# Side-chain substitutions in a minibinder against a STAS domain protein

The target is a STAS domain-containing protein from Bacillales, and the sequence used here may represent a single domain of it. The site addressed by the binder comprises one face of a helix, the loops on either side of it and a neighbouring strand.

Target sequence: MEELSAPIIPSIVPDTILVPITGVLSVERFMLIQEKIVRRIADNNVYTAILDFTDISTLEVENNMGYESLSRQINELVNILSLMGTETIFVGFSSTFAQQLILSNVADFSQIRVYINFRAALQYLLEQKGLEIVEKK

The binder is a helical miniprotein of 69 residues that meets this site with its first helix, its third helix and its C-terminus.

Starting design: NNPKFKTSYQQKLLALVEILLRIFLSKAQEGDEDYARRYEEAKETHEKAVEEGSEELLLQALAMFDELQ

Modelled complex:
Amino acid sequence: MEELSAPIIPSIVPDTILVPITGVLSVERFMLIQEKIVRRIADNNVYTAILDFTDISTLEVENNMGYESLSRQINELVNILSLMGTETIFVGFSSTFAQQLILSNVADFSQIRVYINFRAALQYLLEQKGLEIVEKK
Amino acid sequence: NNPKFKTSYQQKLLALVEILLRIFLSKAQEGDEDYARRYEEAKETHEKAVEEGSEELLLQALAMFDELQ
């Protein structure tokens, strides 16, 4: 059962979760991951979810659910989390993965927030909080 | 939606290159001077592509980012 979803890891940044996605993605597995993330957000104050695709094989996606299906499910996830007040950040996209995902999608992905890895995403989040604190009069 | 890029494919290609600019930015800032130079060359190619509305230059920028991977 746990192999059909992904772990959700609290980050050192408050109100942020990390979701490392490993192994083979299917439509069914992605839906279980989405349900788990939604449940965690419903039960906690989560403002940011970082989805880590570092270990996802571009070939495995092509041979299983396909990039058109993946892009639709990613767009759905981003929309659902946005309605819950949670920003979605993606890390671990290789150039090949990004090319396949963006060129296959049926929705506008120009505004997705993406960084090379978890550390870069954390730098963004810390800068957001620092800028808000510094501007306080 | 840049008005100089008229097809859905061209707009997706523009979005892709802009995403790659963000993906590789932090690595370009890590202090490897050759990597930073190559990143800046790709960025400049992208800027020229946007200025001219050139699909060819977008594809060139994409290839340059593929080499940075």

Every structure and every effect on binding described here comes from computational prediction, not from measurement. Each variant carries one substitution and is compared with the current lead, meaning the best design up to that point.

## The third helix and the C-terminus

The substitution L62I alters a leucine in the binder's third helix that only grazes Gln99 of the target. The modelled interface improves, and this variant replaces the starting design as the current lead. Ile62 packs against Gln99, although elsewhere the binder's Ile19 loses contact with target Ile112. Moving the branch point closer to the backbone probably presents the same hydrophobic bulk in a shape that better suits the glutamine side chain.

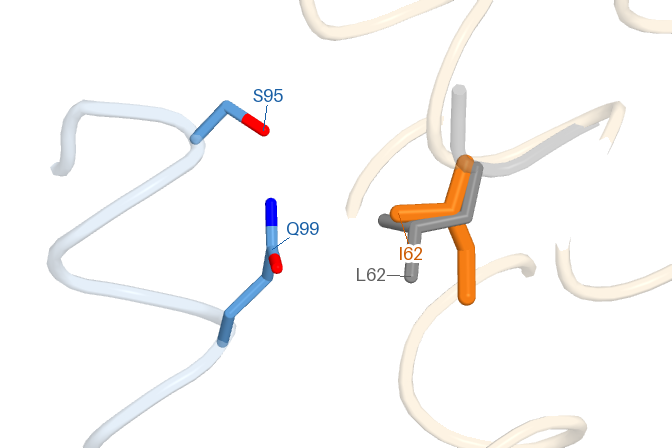
The L62I substitution, with the old side chain in gray, the new one in orange, and target residues Ser95 and Gln99 in blue. In every panel, a dashed line is a polar contact in that particular model; only those that persist from model to model count as bonds in the text.

One turn further along, binder Asp66 forms hydrogen bonds with target Ser95 and Gln99, and D66E lengthens it by a methylene group. Computed binding goes down, so the aspartate stays. The variant cannot be placed on the target with confidence, which leaves its contacts unknown. Since the charge is unchanged, the likely difficulty is reach: a longer side chain may overshoot the partners that aspartate meets.

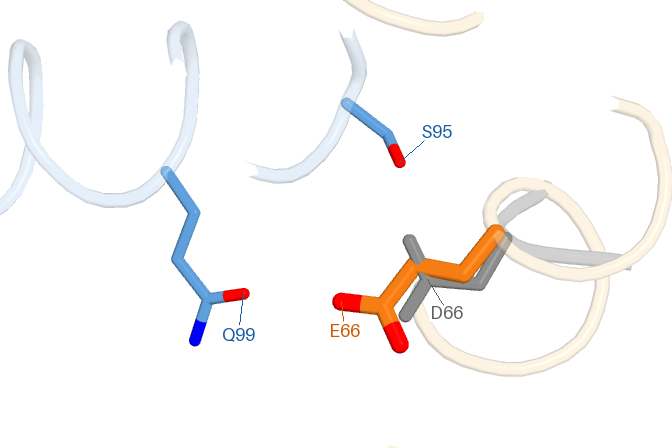
The D66E substitution beside target Ser95 and Gln99.

At the binder's C-terminus, Q69D replaces a glutamine that, in the current lead, lies against target Ser94 and hydrogen-bonds to the backbone of Ser95. The variant is superior by the score and is carried forward. Asp69 keeps these interactions and also packs against Ser95, while binder Ile19 regains target Ile112. Ser95 lies at the start of a target helix, where free backbone amides often welcome a short, negatively charged side chain, and this may account for the gain.

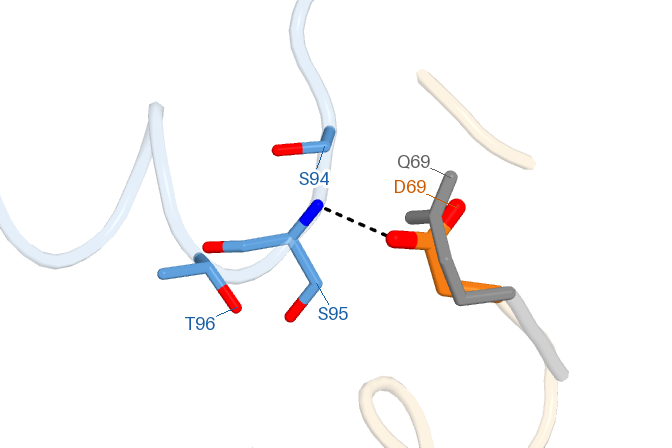
The Q69D substitution with target Ser94, Ser95 and Thr96.

## Along the first helix

Leu20, near the middle of the binder's first helix, rests on target Ser95, and L20T exchanges it for a smaller, more polar residue. The modelled interface deteriorates sharply, and the substitution is dropped. No reliable binding arrangement is predicted. Threonine may be too short to fill the space that leucine occupies, and it is also less favorable within a helix.

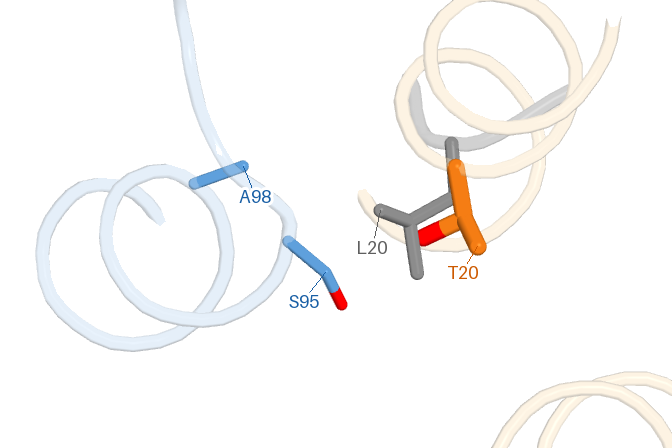
The L20T substitution near target Ser95 and Ala98.

The substitution K27V puts a compact hydrophobic residue in place of a binder lysine that lies against target Ile116. Computed binding is essentially unchanged, and the current lead keeps its lysine. Val27 touches the same isoleucine, which suggests that this contact needs only some aliphatic surface and owes little to the positive charge.

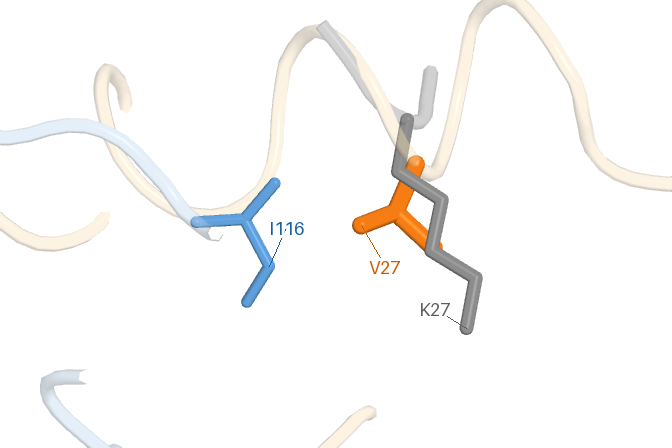
The K27V substitution next to target Ile116.

Nearer the start of the helix, L13F introduces an aromatic ring where binder Leu13 makes marginal contact with target Leu103. By the score the variant is far inferior, and it is set aside. Phe13 does pack against Leu103, so the contacts do not explain the loss. The ring might disturb the packing of the binder's own helices, but in any case a fuller contact does not guarantee a better design.

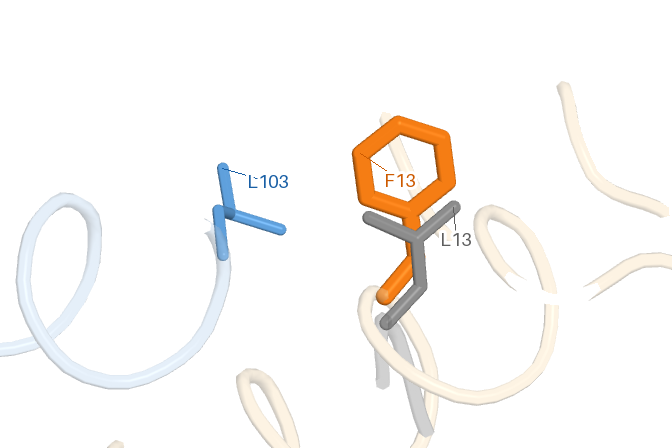
The L13F substitution alongside target Leu103.

The adjacent binder residue, Lys12, lies against target Leu103 and Asn105 and hydrogen-bonds to the Asn105 backbone; K12H converts it to histidine. Computed binding goes down, and lysine is retained. His12 still touches and hydrogen-bonds to Asn105, but the backbone bond and the Leu103 contact are gone. New interactions of binder Ser8 with target Asn105, and of binder Leu13 with target Leu103, do not compensate. Lysine's length and flexibility probably let it cover the leucine while reaching a backbone carbonyl.

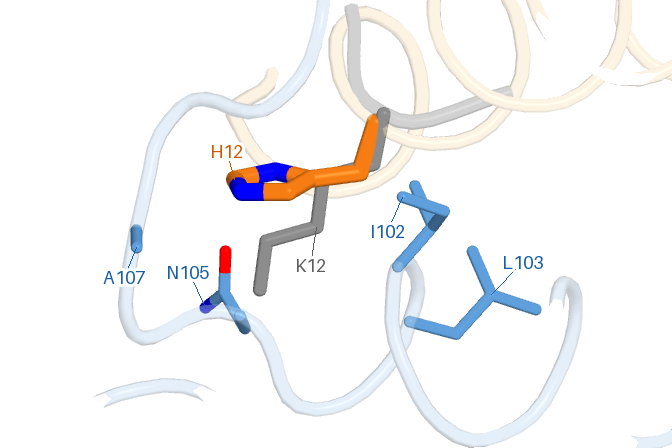
The K12H substitution among target Ile102, Leu103, Asn105 and Ala107.

## Around target Ser95 and Gln99

In D66R, the binder aspartate that hydrogen-bonds to target Ser95 and Gln99 becomes a long, positively charged arginine. The modelled interface deteriorates, leaving the current lead in place. Arg66 bonds to target Thr96 and Gln99 and merely packs against Ser95, which gains a hydrogen bond with binder Asp69. Meanwhile, binder Leu16 parts from target Leu103, and binder Ile62 from target Gln99. Because glutamate is also unfavorable here, excess length is a more economical explanation than charge.

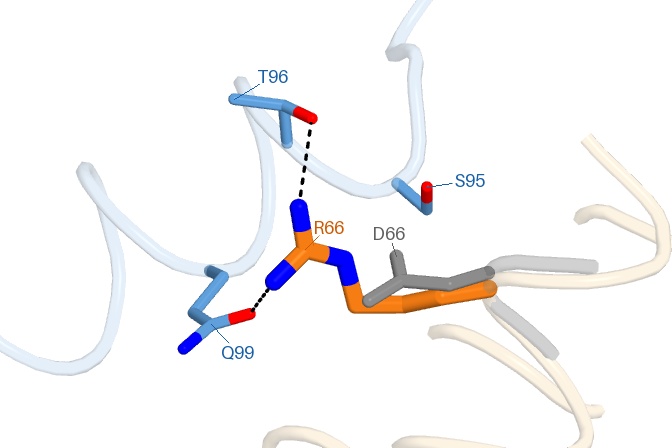
The D66R substitution with target Ser95, Thr96 and Gln99.

The substitution L20F enlarges the binder leucine that sits on target Ser95. This variant is inferior by the score and is not kept. Phe20 reaches target Gln99 as well as Ser95, and binder Asp69 again gains a hydrogen bond to Ser95. However, binder Phe24 loses Ser95, and binder Lys27 loses target Ile116. The ring may prop that end of the helix away from the target. Taken with the larger penalty for threonine, this suggests a space well matched to leucine.

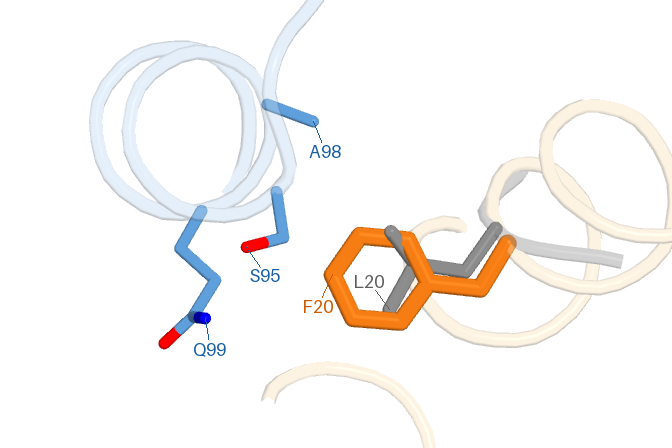
The L20F substitution facing target Ser95, Ala98 and Gln99.

## The target strand and its adjoining loop

Binder Ile23 packs against target Val114 and Ile116, and its backbone hydrogen-bonds to that of Ile116. The substitution I23N supplies a polar side chain of similar size. Computed binding goes down steeply, and isoleucine remains. The prediction gives no trustworthy placement for this variant. An amide between hydrophobic residues would probably have to shed water without finding adequate polar partners in return.

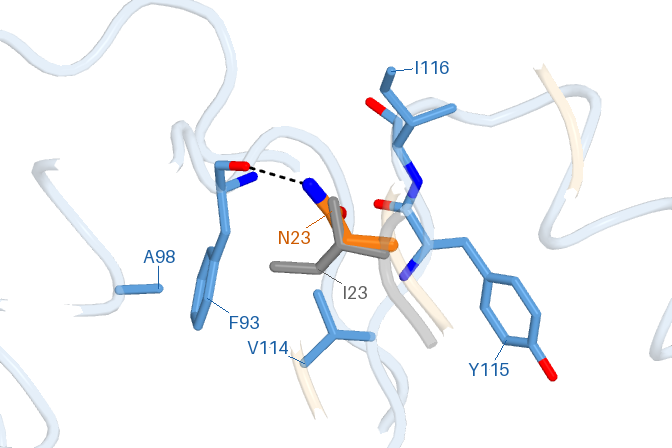
The I23N substitution with target Phe93, Ala98, Val114, Tyr115 and Ile116.

A turn away, binder Ser26 only brushes target Ile116 and Ala120, and S26K gives this position a long, charged side chain. The result is a severe deterioration of the modelled interface, so the serine is kept. With the binding arrangement again uncertain, any reason is tentative. Lysine may lack room here, or it may be repelled by the nearby Arg119 of the target.

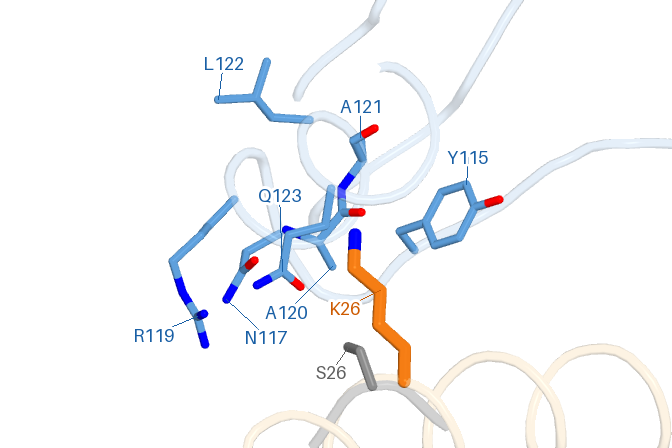
The S26K variant laid onto the current lead's pose, with target residues including Tyr115, Asn117, Arg119 and Ala120.

## Around target Ile102

Leu16 of the binder's first helix contacts Ala98, Gln99, Ile102 and Leu103 on the target helix, and L16I exchanges it for its isomer. The modelled interface improves greatly, and the variant becomes the current lead. Ile16 retains Gln99, Ile102 and Leu103 but gives up Ala98, while binder Tyr9 now packs against target Leu103. The altered branching may let the two helices settle together more comfortably, although so modest a change in contacts does not fully explain the size of the gain.

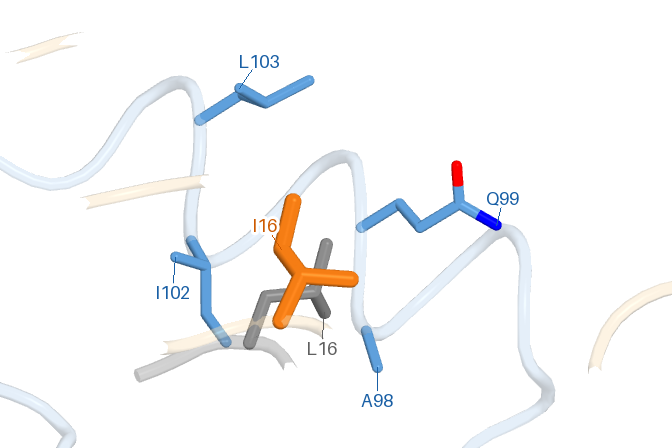
The L16I substitution against target Ala98, Gln99, Ile102 and Leu103.

Beside it, binder Ala15 touches target Ile102, and A15W replaces its methyl group with a bulky aromatic side chain. The score puts the variant about level with the current lead, which is retained. Trp15 keeps Ile102 and extends to Ala107 and Ser110 of the target. The position probably opens toward solvent, so that a large ring is accommodated but adds little.

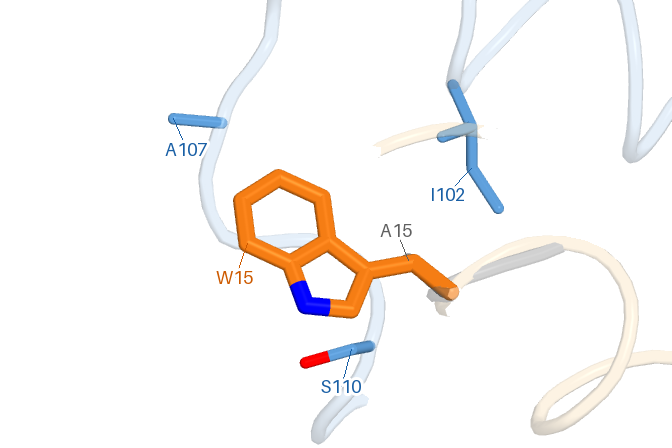
The A15W substitution near target Ile102, Ala107 and Ser110.

The substitution A15S instead adds a hydroxyl group to the same alanine next to target Ile102. Computed binding holds roughly steady, and alanine stays. Ser15 preserves the Ile102 contact, while binder Ile19 loses target Val114 at no evident cost. The tolerance of both serine and tryptophan implies that little depends on this side chain.

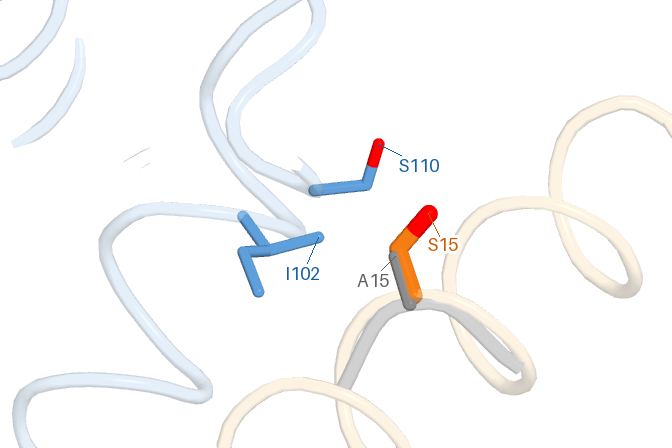
The A15S substitution beside target Ile102 and Ser110.

## Contacts with target Ile116

In K27L, leucine takes the place of the binder lysine that rests against target Ile116. The modelled interface is neither appreciably better nor worse, and the substitution is not adopted. Leu27 contacts Ile116 just as lysine and valine do, consistent with a peripheral contact that several aliphatic shapes can provide.

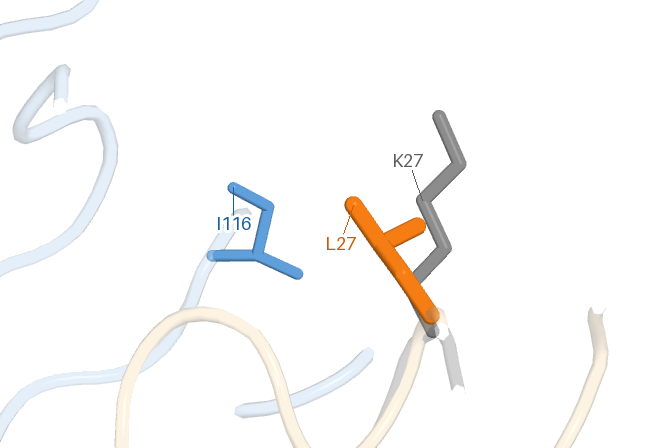
The K27L substitution alongside target Ile116.

The substitution I23V trims one carbon from the binder isoleucine that lies against target Val114 and Ile116 and shares a backbone hydrogen bond with the latter. The variant is inferior by the score, so Ile23 is kept. Val23 makes the same contacts, including the backbone bond, but binder Ile19 no longer reaches target Val114. That loss is harmless in A15S, so incomplete filling of the hydrophobic space is the likelier cause. Valine's nonpolar character would explain why it costs less than asparagine.

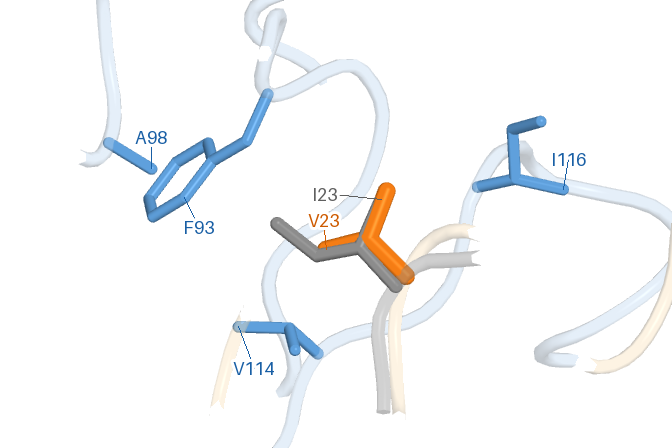
The I23V substitution with target Phe93, Ala98, Val114 and Ile116.

## The interface as a whole

The best design combines L62I, Q69D and L16I. Its computed binding is far above that of the starting design, and its interface is predicted with confidence.

Final design: NNPKFKTSYQQKLLAIVEILLRIFLSKAQEGDEDYARRYEEAKETHEKAVEEGSEELLLQAIAMFDELD

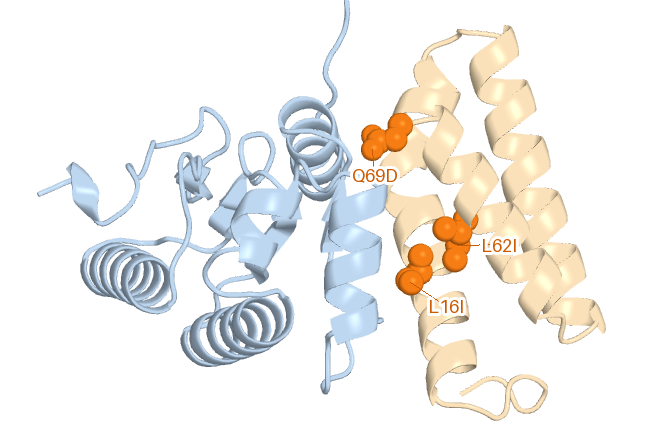
The whole final complex, with the target in pale blue, the binder in pale orange and the side chains that differ from the start as orange spheres.

For this target, the predictions favor a helix bearing closely fitted aliphatic side chains. Binder position 16 does best with isoleucine against target Gln99, Ile102 and Leu103, position 20 with leucine over target Ser95, and position 23 with isoleucine against target Val114 and Ile116. Isoleucine is also preferred to leucine at binder position 62, beside target Gln99. Binder Tyr9, Ile19 and Phe24 extend this packing, and binder Arg22 hydrogen-bonds to the backbone of target Ser110 and Ile112, although no variant tests these residues.

Around the core, the predictions favor polar residues of suitable reach: lysine at binder position 12 for the backbone of target Leu103 and Asn105, aspartate at 66 for target Ser95 and Gln99, and aspartate at 69 for the start of the target helix. Binder positions 15 and 27 accept the alternatives tried without benefiting from them. The binder changes predicted to be worth avoiding are smaller or polar residues at 20 and 23, phenylalanine at 13 or 20, histidine at 12, longer side chains at 66, and lysine in place of the small serine at 26.